Student: The target is a DUF6314 domain-containing protein from Magnetovibrio.

Target sequence: MGRSTQGAPLNVEDLYGFLEGTWQFERKVHDTLLGQEGDCIGVAQFYANGNTLNYEEEGELTMGEIVVSTERKYLYKFIAPSMAEVRFSDGRFFHVLDLTKGMVRVEHQCGDDTYHGVYRVVEPRMWLSVWRIIGPRKSQVITTRYLRVTAN

Starting minibinder: DDDLIEKIKKKIVGAKISKDGKTLLVDFGIFYLKITKNDDGSVKNHEAYVHDDDLDLVARPSDKSKEYEDKIAKAVFDLLKEGKIKPVDSID

A model of the two together, with the target as the first chain:
Amino acid sequence: MGRSTQGAPLNVEDLYGFLEGTWQFERKVHDTLLGQEGDCIGVAQFYANGNTLNYEEEGELTMGEIVVSTERKYLYKFIAPSMAEVRFSDGRFFHVLDLTKGMVRVEHQCGDDTYHGVYRVVEPRMWLSVWRIIGPRKSQVITTRYLRVTAN
Amino acid sequence: DDDLIEKIKKKIVGAKISKDGKTLLVDFGIFYLKITKNDDGSVKNHEAYVHDDDLDLVARPSDKSKEYEDKIAKAVFDLLKEGKIKPVDSID
């Protein structure tokens, strides 16, 4: 029995099984230094490869009337059913993902810029990420909502 | 229209130009526009890009905003020609 609009995050014991497959996403990029916004919509796919899920996303980013195509790739290397190391495509460590409590806070440092991430599982077919980037020349909030694409 | 040109000028964060004066990178913050021109001064090509982030995002131009980009490119060259924007760095 779940609450449809808001409630406690859903625990994920099988993170590999939860992520594997295809997700539609909607992303908002808000640059608070410049007061600018972008909206990105697209598809993300987690492809199984042994103990790794290969993450690939493709999207369209719209900023007013400007449109660009985007793509991004990560490696989710599973060290336990509920826990993955997320790495960039060149293998550099990004952060750990553990959604056993349905929510997790993560951090990543790149030079003088600090990335604060929050992941939350809202429903069995929907999860969110929020990234806040803070640095000498950066102040951004990036929110992504993922919705599983499966016929049931 | 003069209203569009003034709005575009307000959104320019910076600009760079090549040594031969034919390639211009115009920074609008979240995105930048690469503009090249022909020998006769007309716009040859324009492409919109996002700046790379530290999270491996890759961006490529899209044809879906080509008409609006054309208006921006023409406005940017008008601003440059009138001395209302001044590129500060060389691409080359």
């Amino acid at each position: 029995m779940g609450r449809s609009t808001q409630g406690a995050p859903l625990n994920v014991e099988d993170l590999y099984g939860f992520l594997e497959g295809t997700w539609q996403f909607e992303r908002k990029v808000h640059d608070t230094l410049l007061g600018q916004e972008g909206d990105c919509i697209g598809v993300a796919q987690f492809y199984a490869n042994g103990n790794t899920l290969n993450y690939e996303e493709e999207g369209e980013l719209t900023m007013g009337e400007i449109v660009v195509s985007t793509e991004r790739k990560y490696l989710y290397k599973f060290i336990a059913p509920s826990m993955a190391e997320v790495r960039f495509s060149d293998g550099r460590f990004f952060h750990v993902l553990d959604l056993t409590k349905g929510m997790v806070r993560v951090e990543h440092q790149c030079g003088d810029d600090t990335y604060h991430g929050v992941y939350r599982v809202v429903e069995p077919r929907m999860w969110l990420s929020v990234w806040r980037i803070i640095g000498p020349r950066k102040s951004q909030v990036i929110t992504t909502r993922y919705l599983r694409v499966t016929a049931n | 229209d003069d209203d569009l040109i003034e709005k575009i000028k307000k959104k320019i964060v910076g600009a760079k130009i090549s040594k031969d004066g034919k390639t211009l990178l115009v920074d609008f913050g979240i995105f930048y526009l690469k503009i090249t021109k022909n020998d006769d001064g007309s716009v040859k090509n324009h492409e919109a890009y996002v700046h790379d982030d530290d999270l491996d995002l890759v961006a490529r131009p899209s044809d879906k905003s080509k008409e609006y980009e054309d208006k921006i490119a023409k406005a940017v060259f008008d601003l440059l020609k009138e001395g209302k924007i001044k590129p500060v760095d060389s691409i080359d």

The structures and binding effects here, however plausible, are only computed predictions.

The first variant is I30->G + L57->G + A59->L + S65->A. Binder I30 touches target D31, Q36, E37 and M63, L57 meets target T70 and R72, A59 grazes target V68 to T70, and S65 contacts target I66 and V67. What happens?

Tutor: It ranks far lower than the start, with no reliable pose. The glycines probably sacrifice packing and loosen two loops, though no substitution is isolated.

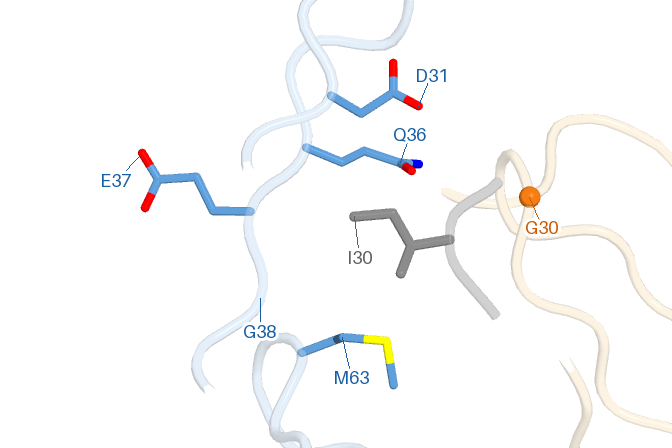
I30->G beside target Q36, E37 and M63, overlaid on the earlier pose, with the old side chain gray, the new orange and target residues blue. Throughout, dashed lines are the polar contacts of just the one model drawn; the discussion ignores those that don't recur across predictions.

Student: What about A59->V + S65->T, where the serine hydrogen-bonds to target V67's backbone?

Tutor: This ranks higher and becomes the reference. V59 packs against target V68, and T65 keeps the hydrogen bond. Valine suits a strand and may fill spare room, while threonine retains a hydroxyl; either could be responsible.

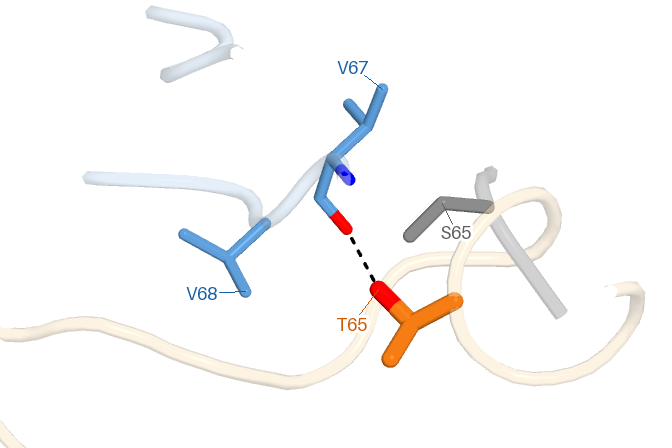
S65->T near target V67 and V68, with the old binder overlaid on the new pose.

Student: Next is K11->R + D52->S + L57->K + R60->H. K11 brushes target Q36, M63 and G64, and L57 rests on target T70 and R72. D52 and R60 form salt bridges with target K138 and E71, respectively.

Tutor: The variant ranks far lower. R11 gains target contacts, but both salt bridges give way to hydrogen bonds, and K57 sits near positive target R27. Poorer charge matching is a likely cause.

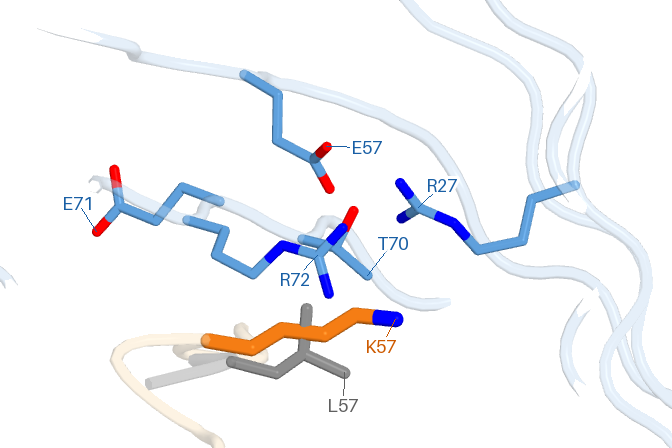
L57->K near target R27, T70 and R72.

Student: And I30->R + R60->F? In the reference, I30 touches target V29, Q36, E37 and M63, while R60 also bonds through its backbone to target S69.

Tutor: Lower than the reference. R30 hydrogen-bonds to target Q140 but leaves Q36 and E37. F60 keeps the backbone bond, yet its ring cannot supply the salt bridge, which may matter.

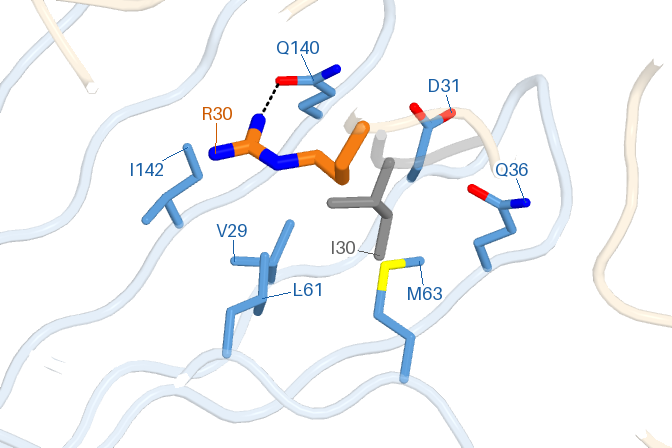
I30->R near target V29, M63 and Q140.

Student: How does I8->A + V13->T + F31->N + R60->E fare? I8 has no stable target contact, V13 skims target L34 and Q36, F31 covers target L61, M63, I66 and V68, and R60 pairs with target E71.

Tutor: It falls far lower, without a dependable pose. Asparagine presumably suits that hydrophobic patch poorly, and E60 could repel target E71.

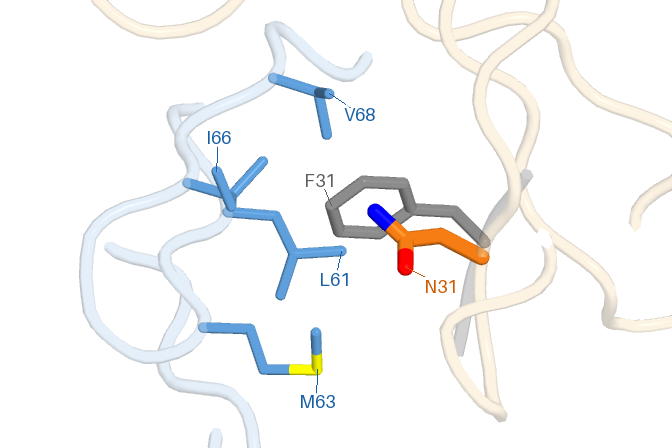
F31->N beside target L61, M63, I66 and V68, overlaid on the earlier pose.

Student: Take L55->S + R60->M, again replacing target E71's partner. L55 lies against target F88, F94 and Y115, its backbone bonding to Y74.

Tutor: That ranks lower. S55 makes no lasting target contact, and M60 touches target S69 and E71 without a salt bridge. Serine seems too small and polar for the aromatic cluster, though either loss could contribute.

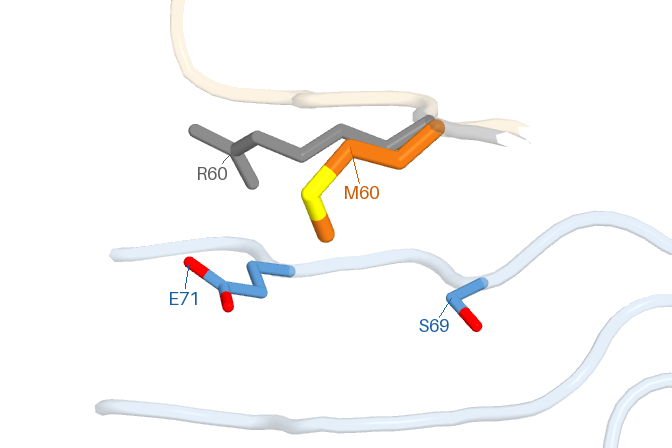
R60->M near target S69 and E71.

Student: What of K7->L + F31->Y? K7 has no steady target partner, and F31 occupies the target's hydrophobic patch.

Tutor: The pair ranks far lower. L7 only grazes target E65. Y31 hydrogen-bonds to target I66's backbone but loses L61 and M63. Accommodating the hydroxyl may shift the ring, although L7 could share the cost.

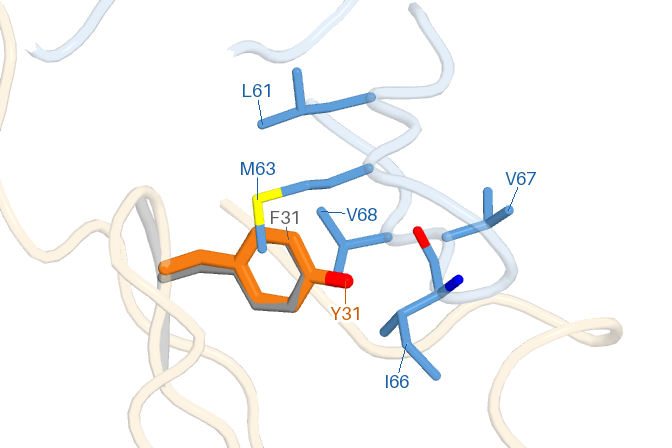
F31->Y near target L61, M63, I66 and V68.

Student: Now A48->L + V58->L + S62->L + I72->F. A48 barely reaches target V68, V58 pairs backbones with target E71, S62 hydrogen-bonds to target V67's backbone, and I72 touches target I66.

Tutor: Far lower, and no trustworthy pose emerges. Four larger side chains may crowd the interface or the binder's core, and L62 lacks serine's hydroxyl.

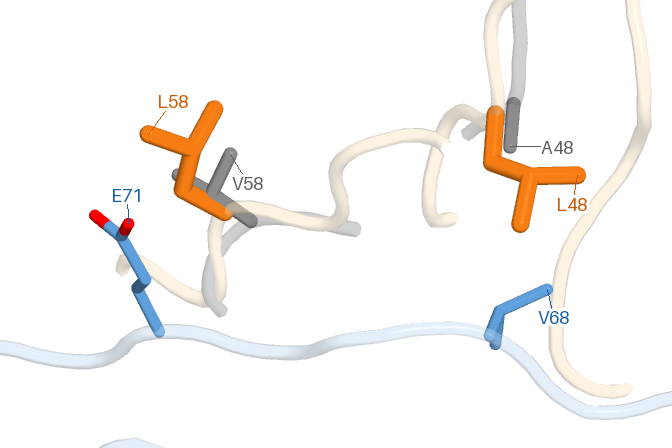
V58->L + A48->L near target V68 and E71.

Student: Consider D54->K + L55->A. D54 hydrogen-bonds to target H108 and touches C110 and Y115, while L55 sits among the target's aromatics.

Tutor: The ranking is lower. K54 retains only target C110, A55 scarcely touches anything, and binder D56 loses its salt bridge to target R92. Reversing a charge and shrinking the leucine probably unsettle this loop.

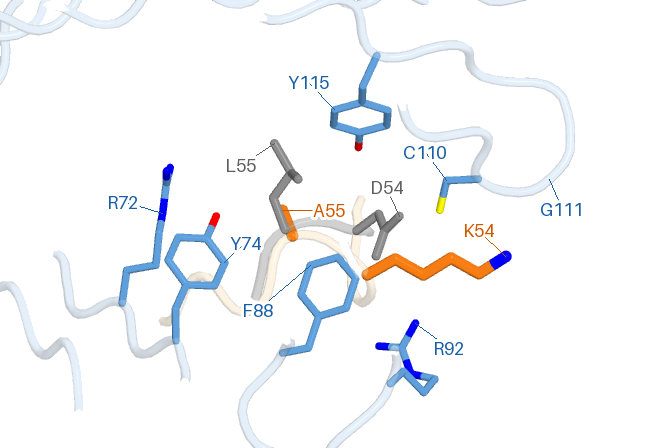
D54->K + L55->A near target Y74, F88, C110 and Y115.

Student: And L55->Y + L57->R, replacing the leucines on the target's aromatic cluster and on target T70 and R72?

Tutor: This ranks lower. Y55 leaves the cluster and hydrogen-bonds to target R92, suggesting it fits poorly where leucine sat. R57 lies against target R72, where like charges may repel.

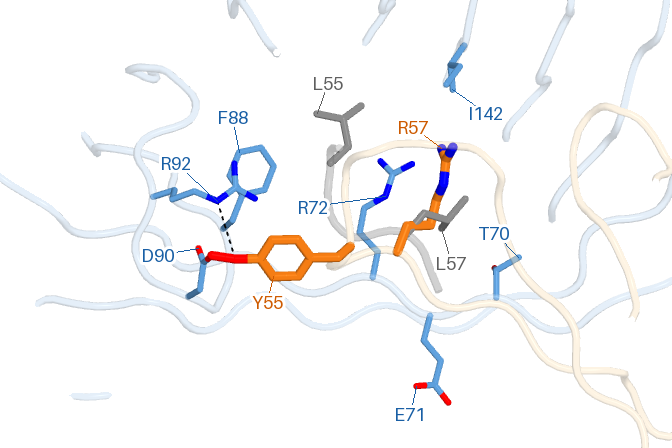
L57->R + L55->Y near target R72, F88 and R92.

Student: Next comes K11->Q + F28->M + D54->N + L55->Y. K11 skims target Q36, F28 rests on target M63 and I66, D54 bonds to target H108, and L55 contacts the target's aromatics.

Tutor: It lands far lower. Q11 bonds to target Q36, M28 preserves the packing, and N54 keeps the H108 bond. But Y55 moves to target I142, and binder D56 loses target F88 and R92, so loop displacement is a plausible explanation.

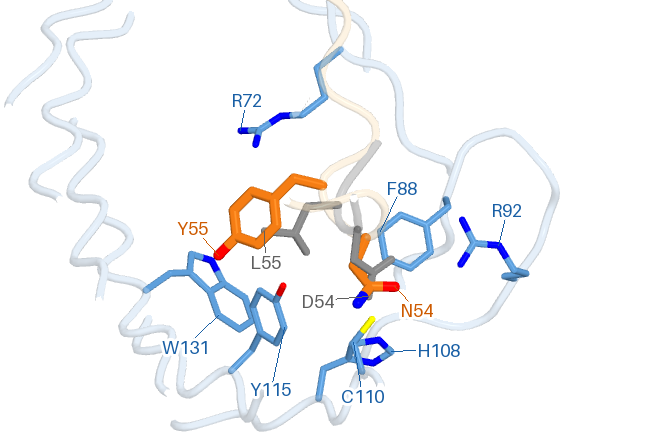
D54->N + L55->Y near target F88, R92, H108 and Y115.

Student: What about L33->A + Y68->Q? L33 hardly touches target V68, while Y68 leans on target E65 and I66.

Tutor: That ranks far lower, with no convincing pose. These few contacts hardly explain it; the larger side chains may also support the binder's fold.

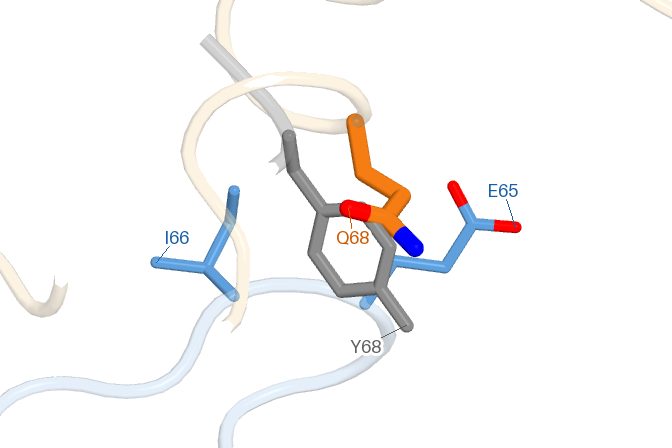
Y68->Q near target E65 and I66.

Student: Then F31->I + L55->A, from the target's hydrophobic patch and aromatic cluster, respectively?

Tutor: Lower than the reference. I31 keeps target L61, I66 and V68 but misses M63. A55 abandons the cluster, and binder D56 again loses its salt bridge. Both replacements may be too small.

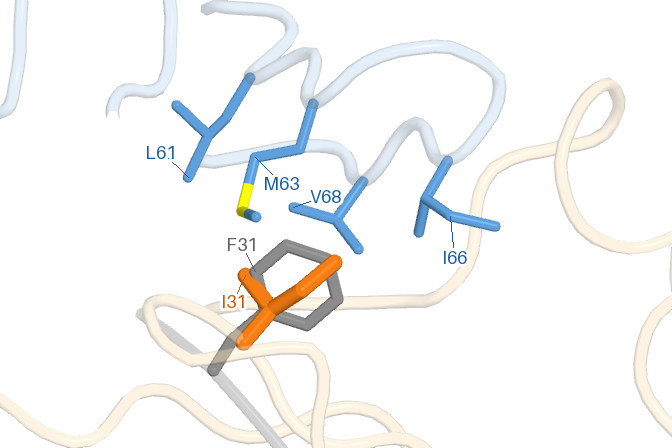
F31->I near target L61, M63, I66 and V68.

Student: How about F28->L + D52->P + D54->E + L57->G? F28 touches target M63 and I66, D52 pairs with target K138, D54 bonds to target H108, and L57 meets target T70 and R72.

Tutor: The variant ranks far lower, its pose uncertain. Proline removes a charge and constrains the backbone, while glycine removes packing, so together they may distort the loop.

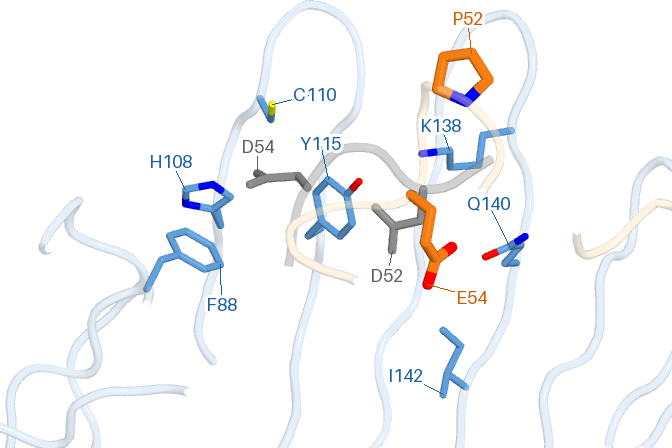
D54->E + D52->P near target H108, Y115 and K138, overlaid on the earlier pose.

Student: And K11->L + I30->Y + D53->N + K86->E? K11 brushes target Q36, M63 and G64, and I30 touches target V29, Q36, E37 and M63. D53 barely reaches target K138, and K86 has no stable target contact.

Tutor: This ranks higher and becomes the reference. L11 packs against target G64 and E65, and Y30 spans target V29, L61, M63 and Q140. Neither N53 nor E86 holds a target contact. Broader nonpolar packing likely helps, though no substitution can be credited alone.

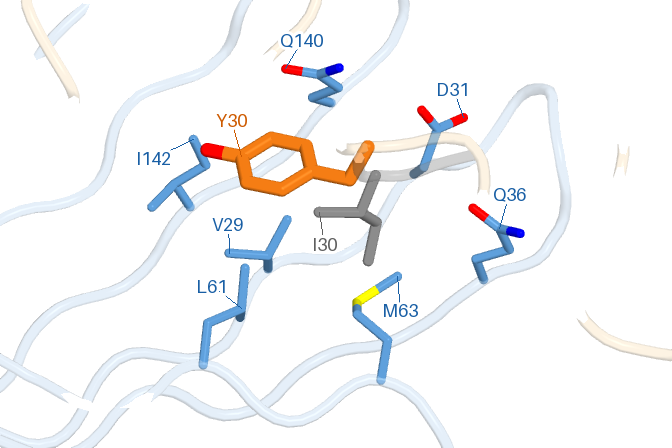
I30->Y near target V29, L61, M63 and Q140.

Student: Which design is best overall?

Tutor: That one, carrying K11->L + I30->Y + D53->N + A59->V + S65->T + K86->E. It ranks far higher than the start, with a confidently predicted interface.

Final sequence: DDDLIEKIKKLIVGAKISKDGKTLLVDFGYFYLKITKNDDGSVKNHEAYVHDNDLDLVVRPSDKTKEYEDKIAKAVFDLLKEGKIEPVDSID

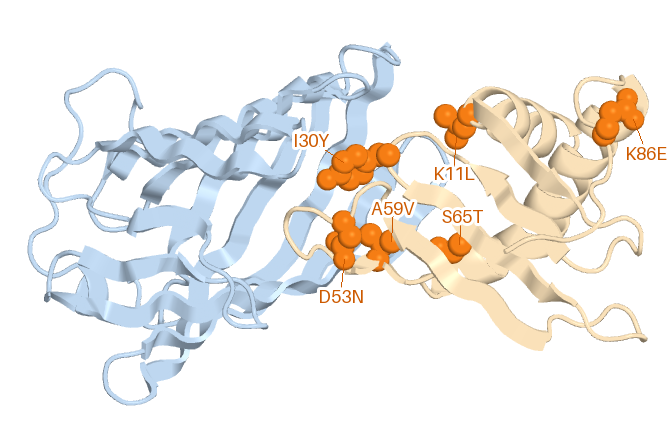
The final complex, with the target pale blue, the binder pale orange and side chains differing from the start as orange spheres.

Student: What does this target want from a binder?

Tutor: The predictions favor backbone pairing from binder V58 and R60 to target E71 and S69, with nonpolar packing on either side. Binder F28, Y30, F31 and V59 cover the target patch of V29, L61, M63, I66 and V68, with L11 nearby. Leucine at binder position 55 suits target F88, F94 and Y115.

They also favor matched charges: binder D52 and D54 with target K138, D56 with target R92, and R60 with target E71. Small hydroxyl side chains at binder positions 62 and 65 reach target V67's backbone.

Since substitutions come in groups, the cautions are tentative: avoid shrinking or enlarging binder L55, replacing F31, removing R60's charge, or putting glycine or a positive residue at position 57.